Scientist: This site on an acylphosphatase from a Candidatus Woesearchaeota archaeon mixes greasy side chains with charged ones, across helix and strand. How does a nanobody satisfy both without stranding polar groups away from water?

The target is: MITAQIIINGLVQGVSFRYYTKKTALSLGLTGFVKNLKDGSVEIVVRGNKDNINKLINWCKKGSEQAKVENVKIKEINLIEKFNLFEIRY

The starting nanobody is: EVQLVESGGGLVEAGGSLRLSCVASGLSLSSASLAWFRQVPGQEREFVSHIFTILSRTYYADSVKGRFTISRDNAKNAMYLQMNELKPDDTAVYYCAASEWWDLKPKIPGAYDFWGQGTQVTVSS

Colleague: Every structure and outcome here is a computed prediction, with no binding measured. Numbering runs sequentially along each chain rather than by an antibody scheme. Swaps are always in the binder, and each trial is compared with the template, the best design so far.

Scientist: In CDR3, Trp102 packs on the target's Ile74 and shares a backbone hydrogen bond with it. Does Trp102 to Tyr give the target a stronger partner?

Colleague: Yes, a stronger one is predicted, and it becomes the template. Tyrosine keeps the backbone bond but loses the packing, while the binder's Leu104 now reaches Ile74. The smaller ring may let the loop settle differently.

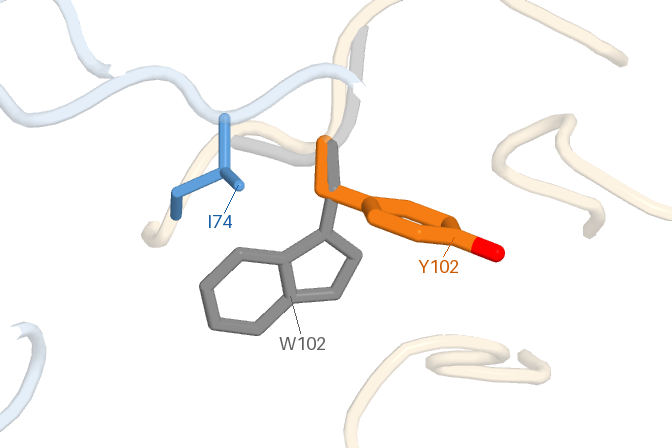
Trp102 to Tyr beside the target's Ile74, with the old side chain gray, the new one orange and target residues blue. Throughout, dashed lines are the polar contacts of just the one model drawn; only those that persist from model to model count as bonds in the text.

Scientist: Leu55, in CDR2, rests against the target's Asn54. Would Leu55 to Gln count as affinity-maturing?

Colleague: No, it erodes predicted affinity. Glutamine only grazes the target's Asn54 and Ile57, and new backbone hydrogen bonds nearby don't compensate. This helix face may suit a nonpolar side chain better.

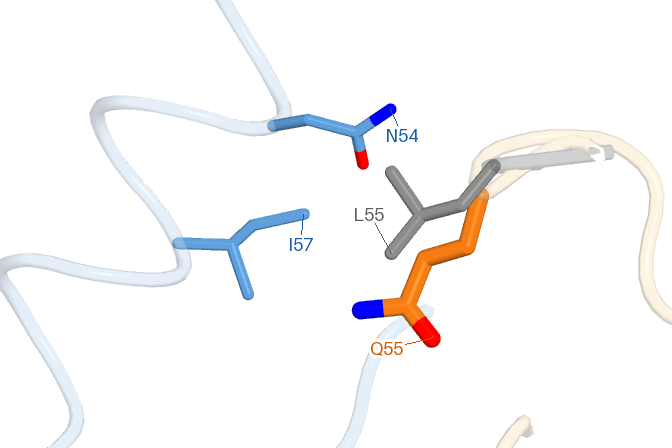
Leu55 to Gln, with the target's Asn54 and Ile57.

Scientist: What's the verdict on Leu55 to His with Lys105 to Asn? The leucine lies on the target's Asn54, and the lysine brushes its Glu70.

Colleague: Unfavourable, with weaker modelled binding. Histidine packs on Asn54 and hydrogen-bonds to it, while asparagine skims the target's Glu70 and Asn71. Losing either leucine's greasiness or the positive charge near Glu70 could be responsible.

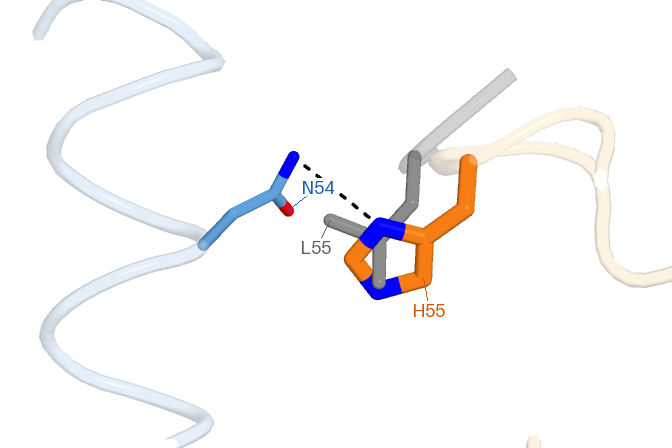
Leu55 to His, with the target's Asn54.

Scientist: Thr53 has no steady contact, whereas Leu104 packs on the target's Ile57, Lys61, Val72 and Ile74 and pairs with Val72's backbone. Is Thr53 to Gly with Leu104 to Phe better, worse or the same?

Colleague: Worse, as predicted. Phenylalanine keeps Lys61 and Val72 but loses both isoleucines, and glycine makes no steady contact. The ring may fit poorly, or glycine may loosen CDR2.

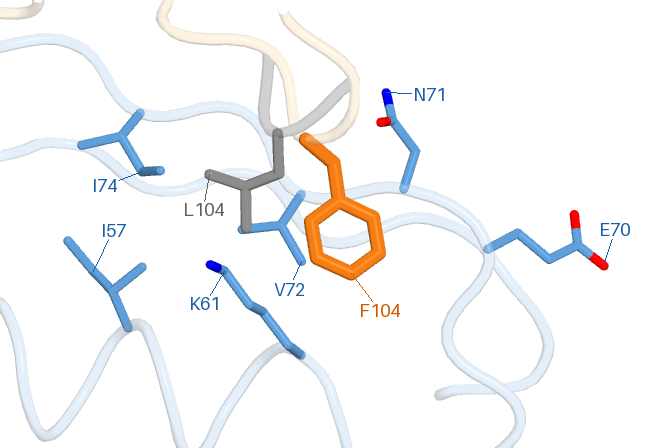
Leu104 to Phe, with target residues including Ile57, Lys61, Val72 and Ile74.

Scientist: Ser31, in CDR1, grazes the target's Glu76, and Tyr102 bonds to its Ile74 backbone. Do Ser31 to Thr and Tyr102 to Trp make a stronger partner?

Colleague: No, a weaker one is expected. Threonine still just grazes Glu76. Tryptophan regains its packing on Ile74 as the binder's Leu104 loses it, which suggests the two compete, though threonine may contribute.

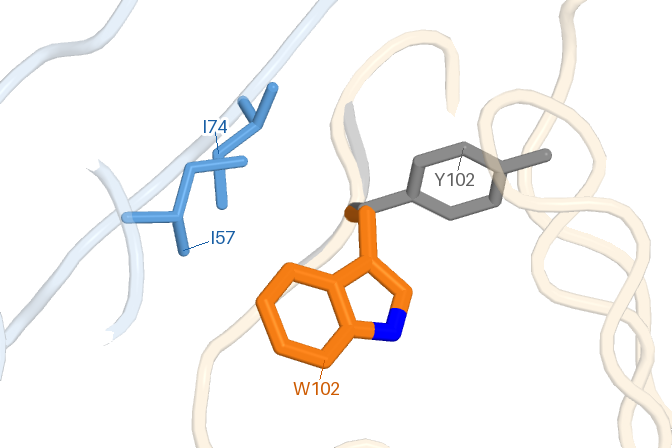
Tyr102 to Trp, with the target's Ile57 and Ile74.

Scientist: Leu104 lies against the target's Ile57, Lys61, Val72 and Ile74. Would Leu104 to Ser mature affinity?

Colleague: Yes, predicted affinity rises, and the template takes the serine. It gives up the isoleucines but keeps Lys61 and the pairing with Val72, adding a side-chain hydrogen bond to Val72's backbone. The binder's Lys105 also bonds to the target's Glu70 backbone. A small hydroxyl probably satisfies this strand edge better than bulk does.

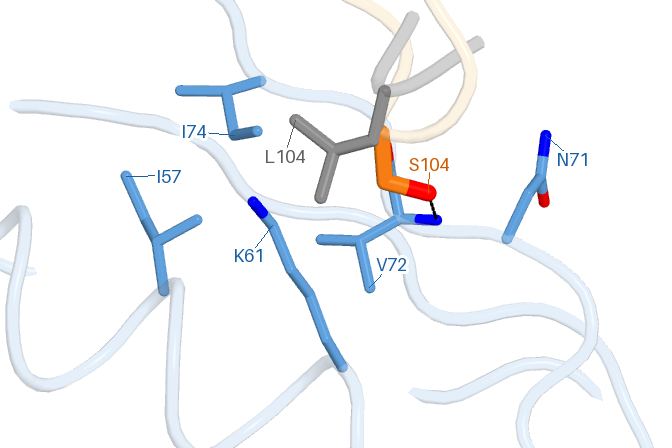
Leu104 to Ser, with target residues including Ile57, Lys61, Val72 and Ile74.

Scientist: Thr53 still lacks a steady contact, and Lys105 has that bond to the target's Glu70. What's the verdict on Thr53 to Ser with Lys105 to Arg?

Colleague: Favourable: modelled binding improves, and both enter the template. Serine only brushes the target's Lys50, and arginine its Glu70. However, the binder's Ser56 now bonds to Lys50, and its Leu55 gains packing on the target's Ile57 and a backbone bond to Asn54. CDR2 may sit better, but neither swap can be credited alone.

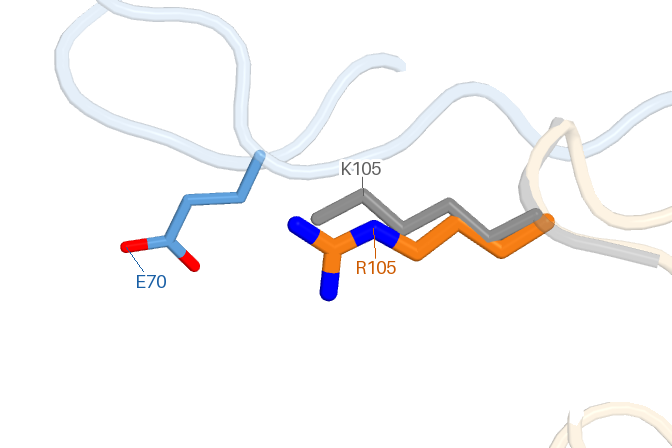
Lys105 to Arg, with the target's Glu70.

Scientist: Asp103 hydrogen-bonds to the target's Asn71. Is Asp103 to Phe better, worse or the same?

Colleague: Far worse in the prediction. The ring packs on the target's Lys73 but cannot replace the bond to Asn71. That polar link appears to be worth much more than the added surface.

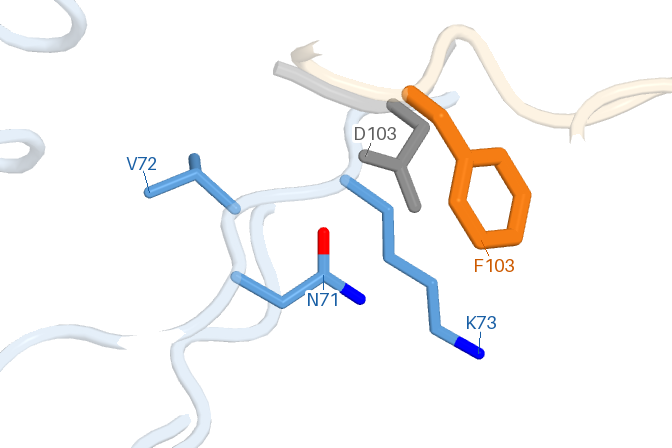
Asp103 to Phe, with the target's Asn71, Val72 and Lys73.

Scientist: Ser31 skims the target's Glu76, while Leu55 packs on its Ile53, Asn54 and Ile57, with a backbone bond to Asn54. Do Ser31 to Asp and Leu55 to Pro give a stronger partner?

Colleague: No, a far weaker one is predicted. Aspartate puts negative charge near Glu76, and proline hardly reaches Asn54. The binder's Ser56 and Arg57 also lose their hydrogen bonds to the helix. Repulsion and a distorted CDR2 are both plausible causes.

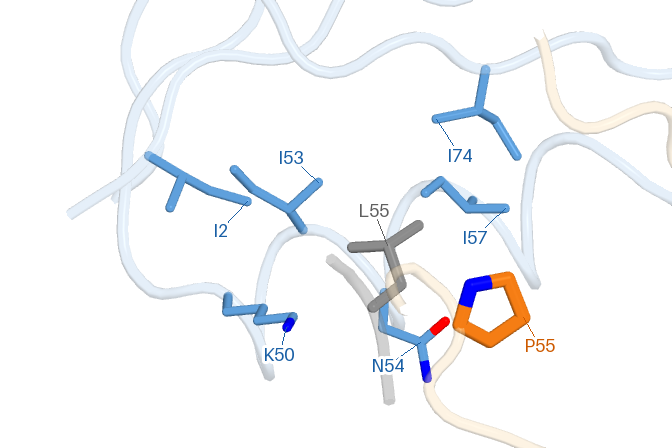
Leu55 to Pro, with target residues including Ile53, Asn54 and Ile57.

Scientist: The binder's Arg57 hydrogen-bonds to the target's Asn54 and Asn58, close to its like-charged Lys61. Is Arg57 to Lys affinity-maturing?

Colleague: No, computed affinity stays about flat, so arginine remains. Lysine loses those bonds and is still near Lys61. They may be worth little, perhaps because water serves the asparagines about as well.

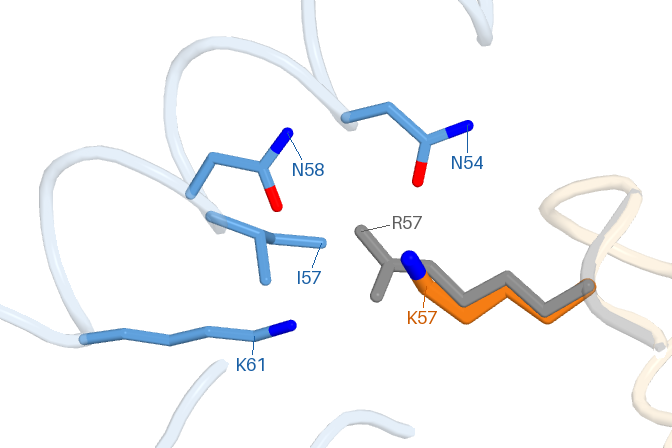
Arg57 to Lys, with the target's Asn54, Ile57, Asn58 and Lys61.

Scientist: Arg105 only brushes the target's Glu70. What's the verdict on Arg105 to Pro?

Colleague: Unfavourable, with much weaker predicted binding. Proline has no steady contact, and the binder's Leu55 loses its hold on the target's Asn54 and Ile57. So faint an original contact hardly explains the drop; proline may bend CDR3 away from its binding shape.

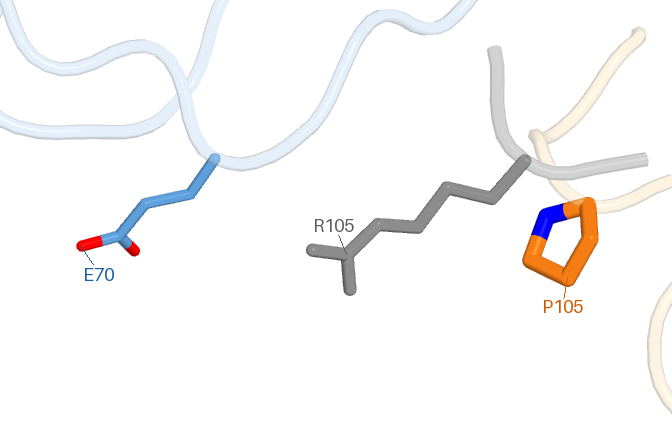
Arg105 to Pro, with the target's Glu70.

Scientist: The binder's Ile54 packs on the target's Glu76. Is Ile54 to Asn better, worse or the same?

Colleague: Much worse, as modelled. Asparagine keeps that packing and gains hydrogen bonds to Glu76 and, through its backbone, the target's Lys50. Yet the binder's Leu55 and Ser56 lose helix contacts. Isoleucine's branched shape may help position the loop.

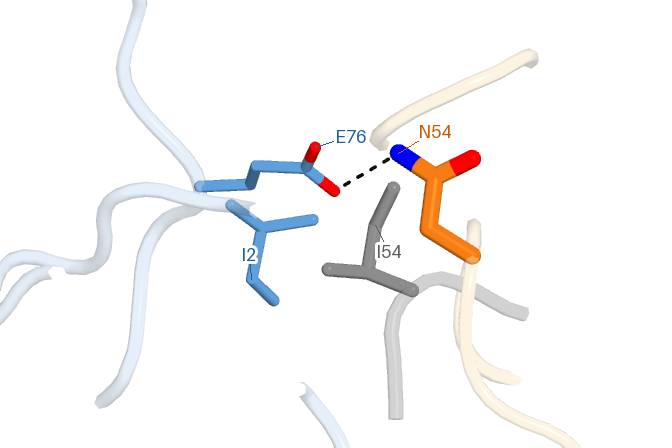
Ile54 to Asn in the binder, with the target's Ile2 and Glu76.

Scientist: Neither Pro106 nor Ile108 touches the target steadily. Do Pro106 to Phe and Ile108 to Arg make a stronger partner?

Colleague: Yes, a stronger one is predicted, and both join the template. Neither new residue makes steady contact. Elsewhere, the binder's Ser53 bonds to the target's Lys50, Ile54 packs on its Ile2, and Arg105 bonds to its Glu70 backbone, while Leu55 leaves Asn54 and Ile57. The effect looks indirect, perhaps through loop shape, and can't be assigned to either swap.

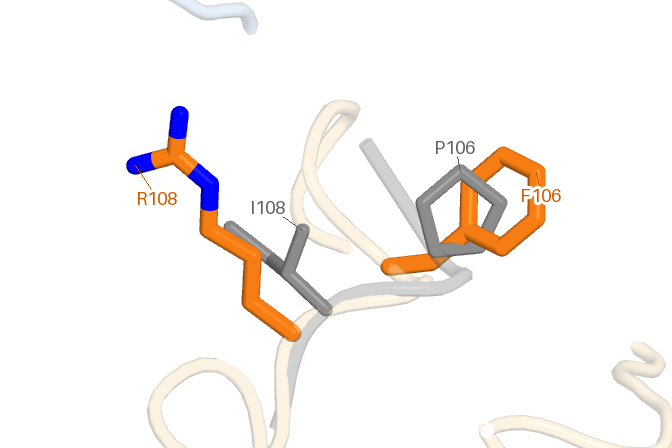
Pro106 to Phe and Ile108 to Arg, with no target residue close enough to draw.

Scientist: Phe52 packs on the target's Ile74. Would Phe52 to Asp mature affinity?

Colleague: No, it lowers predicted affinity. Aspartate makes no steady contact, although the binder's Ile54 shifts onto Ile74. A carboxylate is probably a poor substitute for a ring over that greasy side chain.

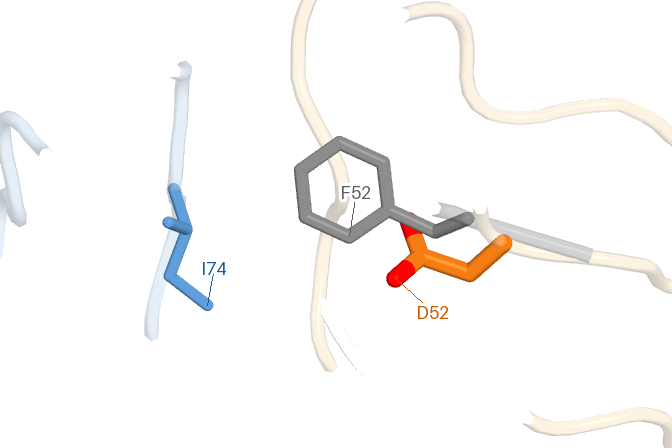
Phe52 to Asp, with the target's Ile74.

Scientist: The binder's Ile54 packs on the target's Ile2 and Glu76 and bonds through its backbone to Asn54, which Ser56 grazes. What's the verdict on Ile54 to Thr with Ser56 to Asp?

Colleague: Neutral. Modelled binding is about unchanged, and the template stands. Threonine packs on and bonds to Glu76, and aspartate forms a salt bridge with the target's Lys50. The Ile2 packing and several hydrogen bonds disappear, so gains and losses may cancel. Threonine also keeps the branching near the backbone that asparagine lacks.

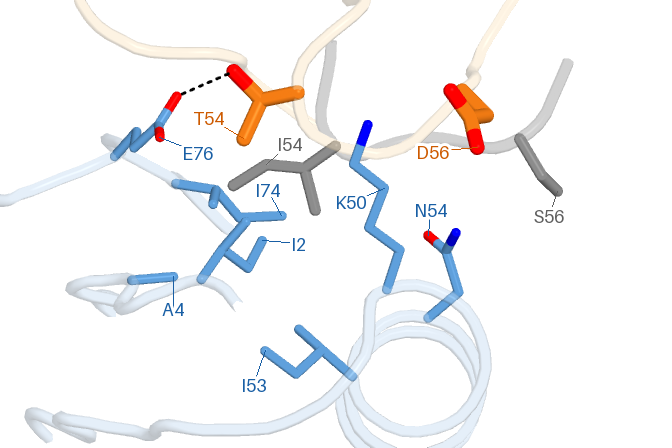
Ile54 to Thr and Ser56 to Asp, with target residues including Ile2, Lys50, Asn54 and Glu76.

Scientist: Glu100 lightly touches the target's Ile74 and Lys75. Is Glu100 to Asp better, worse or the same?

Colleague: About the same by prediction, so glutamate stays. Aspartate packs on Lys75, while the binder's Arg105 loses its bond to the target's Glu70. With the charge preserved, length seems to matter little here.

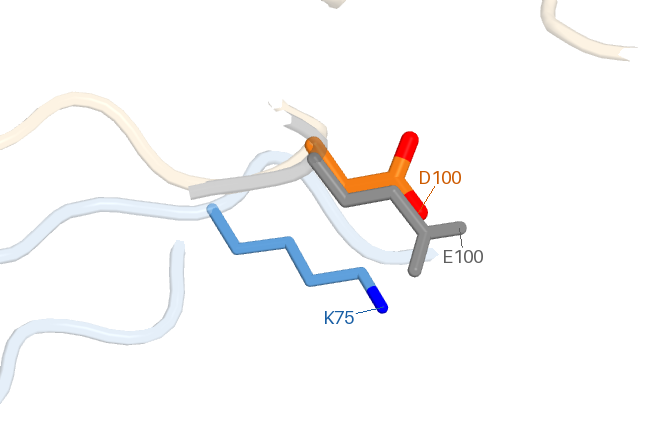
Glu100 to Asp, with the target's Lys75.

Scientist: Ser56 skims the target's Asn54, while Ser104 packs on its Val72 and bonds to that backbone through both main chain and side chain. Do Ser56 to Asp and Ser104 to Pro give a stronger partner?

Colleague: No, a much weaker one is expected. Aspartate just grazes the target's Lys50. Proline still packs on Val72 but, having neither backbone NH nor hydroxyl, loses the hydrogen bonds, and the binder's Arg105 loses contacts too. Proline is the likelier cause, since Asp56 appears in a neutral trial, but it isn't tested alone.

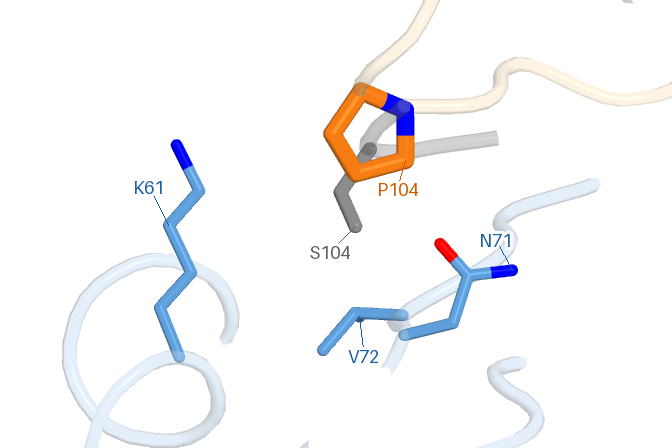
Ser104 to Pro, with the target's Lys61, Asn71 and Val72.

Scientist: Asp103 still bonds to the target's Asn71. Is Asp103 to Gly affinity-maturing?

Colleague: No, predicted affinity falls sharply. Glycine only brushes the target's Val72 and Lys73, and the binder's Ser104 stops packing on Val72. Since both a large ring and no side chain fare badly, the aspartate itself probably matters.

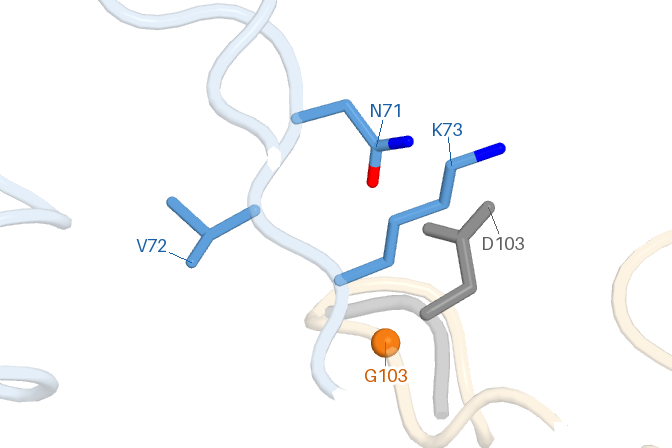
Asp103 to Gly, with the target's Asn71, Val72 and Lys73.

Scientist: Ser31 grazes the target's Glu76, and Tyr102 now packs on its Ile74 as well as pairing with the backbone. What's the verdict on Ser31 to Thr with Tyr102 to Trp in this template?

Colleague: Neutral, with predicted binding about unchanged, so neither is kept. Threonine packs on Glu76, and tryptophan keeps the backbone bond while covering the target's Val72 and Ile74. The earlier penalty may vanish because Ser104 leaves more room than leucine, though other positions differ too.

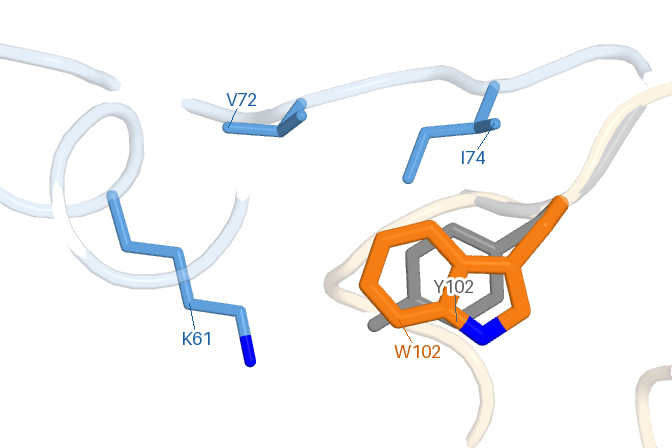
Tyr102 to Trp, with the target's Lys61, Val72 and Ile74.

Scientist: Which design comes out best overall?

Colleague: The one carrying Thr53 to Ser, Trp102 to Tyr, Leu104 to Ser, Lys105 to Arg, Pro106 to Phe and Ile108 to Arg. It is predicted to bind far better than the start, with a confidently modelled interface.

Its sequence is: EVQLVESGGGLVEAGGSLRLSCVASGLSLSSASLAWFRQVPGQEREFVSHIFSILSRTYYADSVKGRFTISRDNAKNAMYLQMNELKPDDTAVYYCAASEWYDSRFKRPGAYDFWGQGTQVTVSS

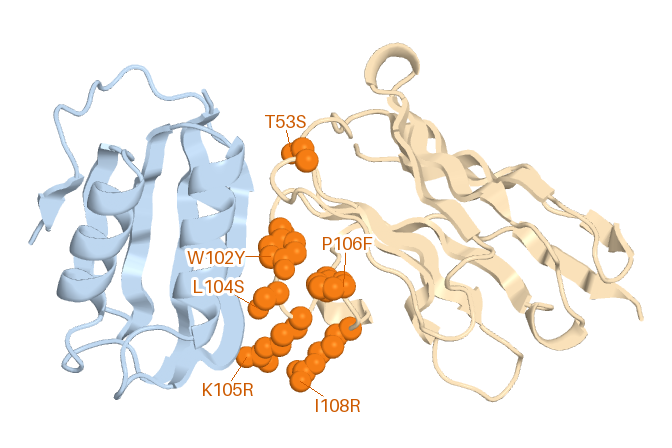
The whole final complex, with the target pale blue, the binder pale orange and side chains that differ from the start as orange spheres.

Scientist: So what does this target want from a binder?

Colleague: The predictions favor a CDR3 paired along the target's strand edge, with the binder's Tyr102 bonded to Ile74 and Ser104 to Val72. They favor an aromatic at 102, aspartate at 103 for the target's Asn71, and a small hydroxyl at 104, with Arg105 reaching the target's Glu70 backbone. The binder's Trp101, never varied, spreads over the target's Gln5, Ile7, Lys73, Ile74 and Lys75. Phe106 and Arg108 help as a pair, apparently indirectly.

In CDR2, they favor a ring at 52 over the target's Ile74 and a branched side chain at 54 beside its Glu76, with Ser53's backbone bonded to its Lys50. Leucine fares best among the residues tried at 55, though its contacts shift. They disfavor proline at 105, and probably at 55 and 104, along with aspartate at 52, asparagine at 54 and loss of Asp103. Extra side-chain hydrogen bonds or salt bridges don't reliably improve predicted binding when they come at the cost of neighboring contacts.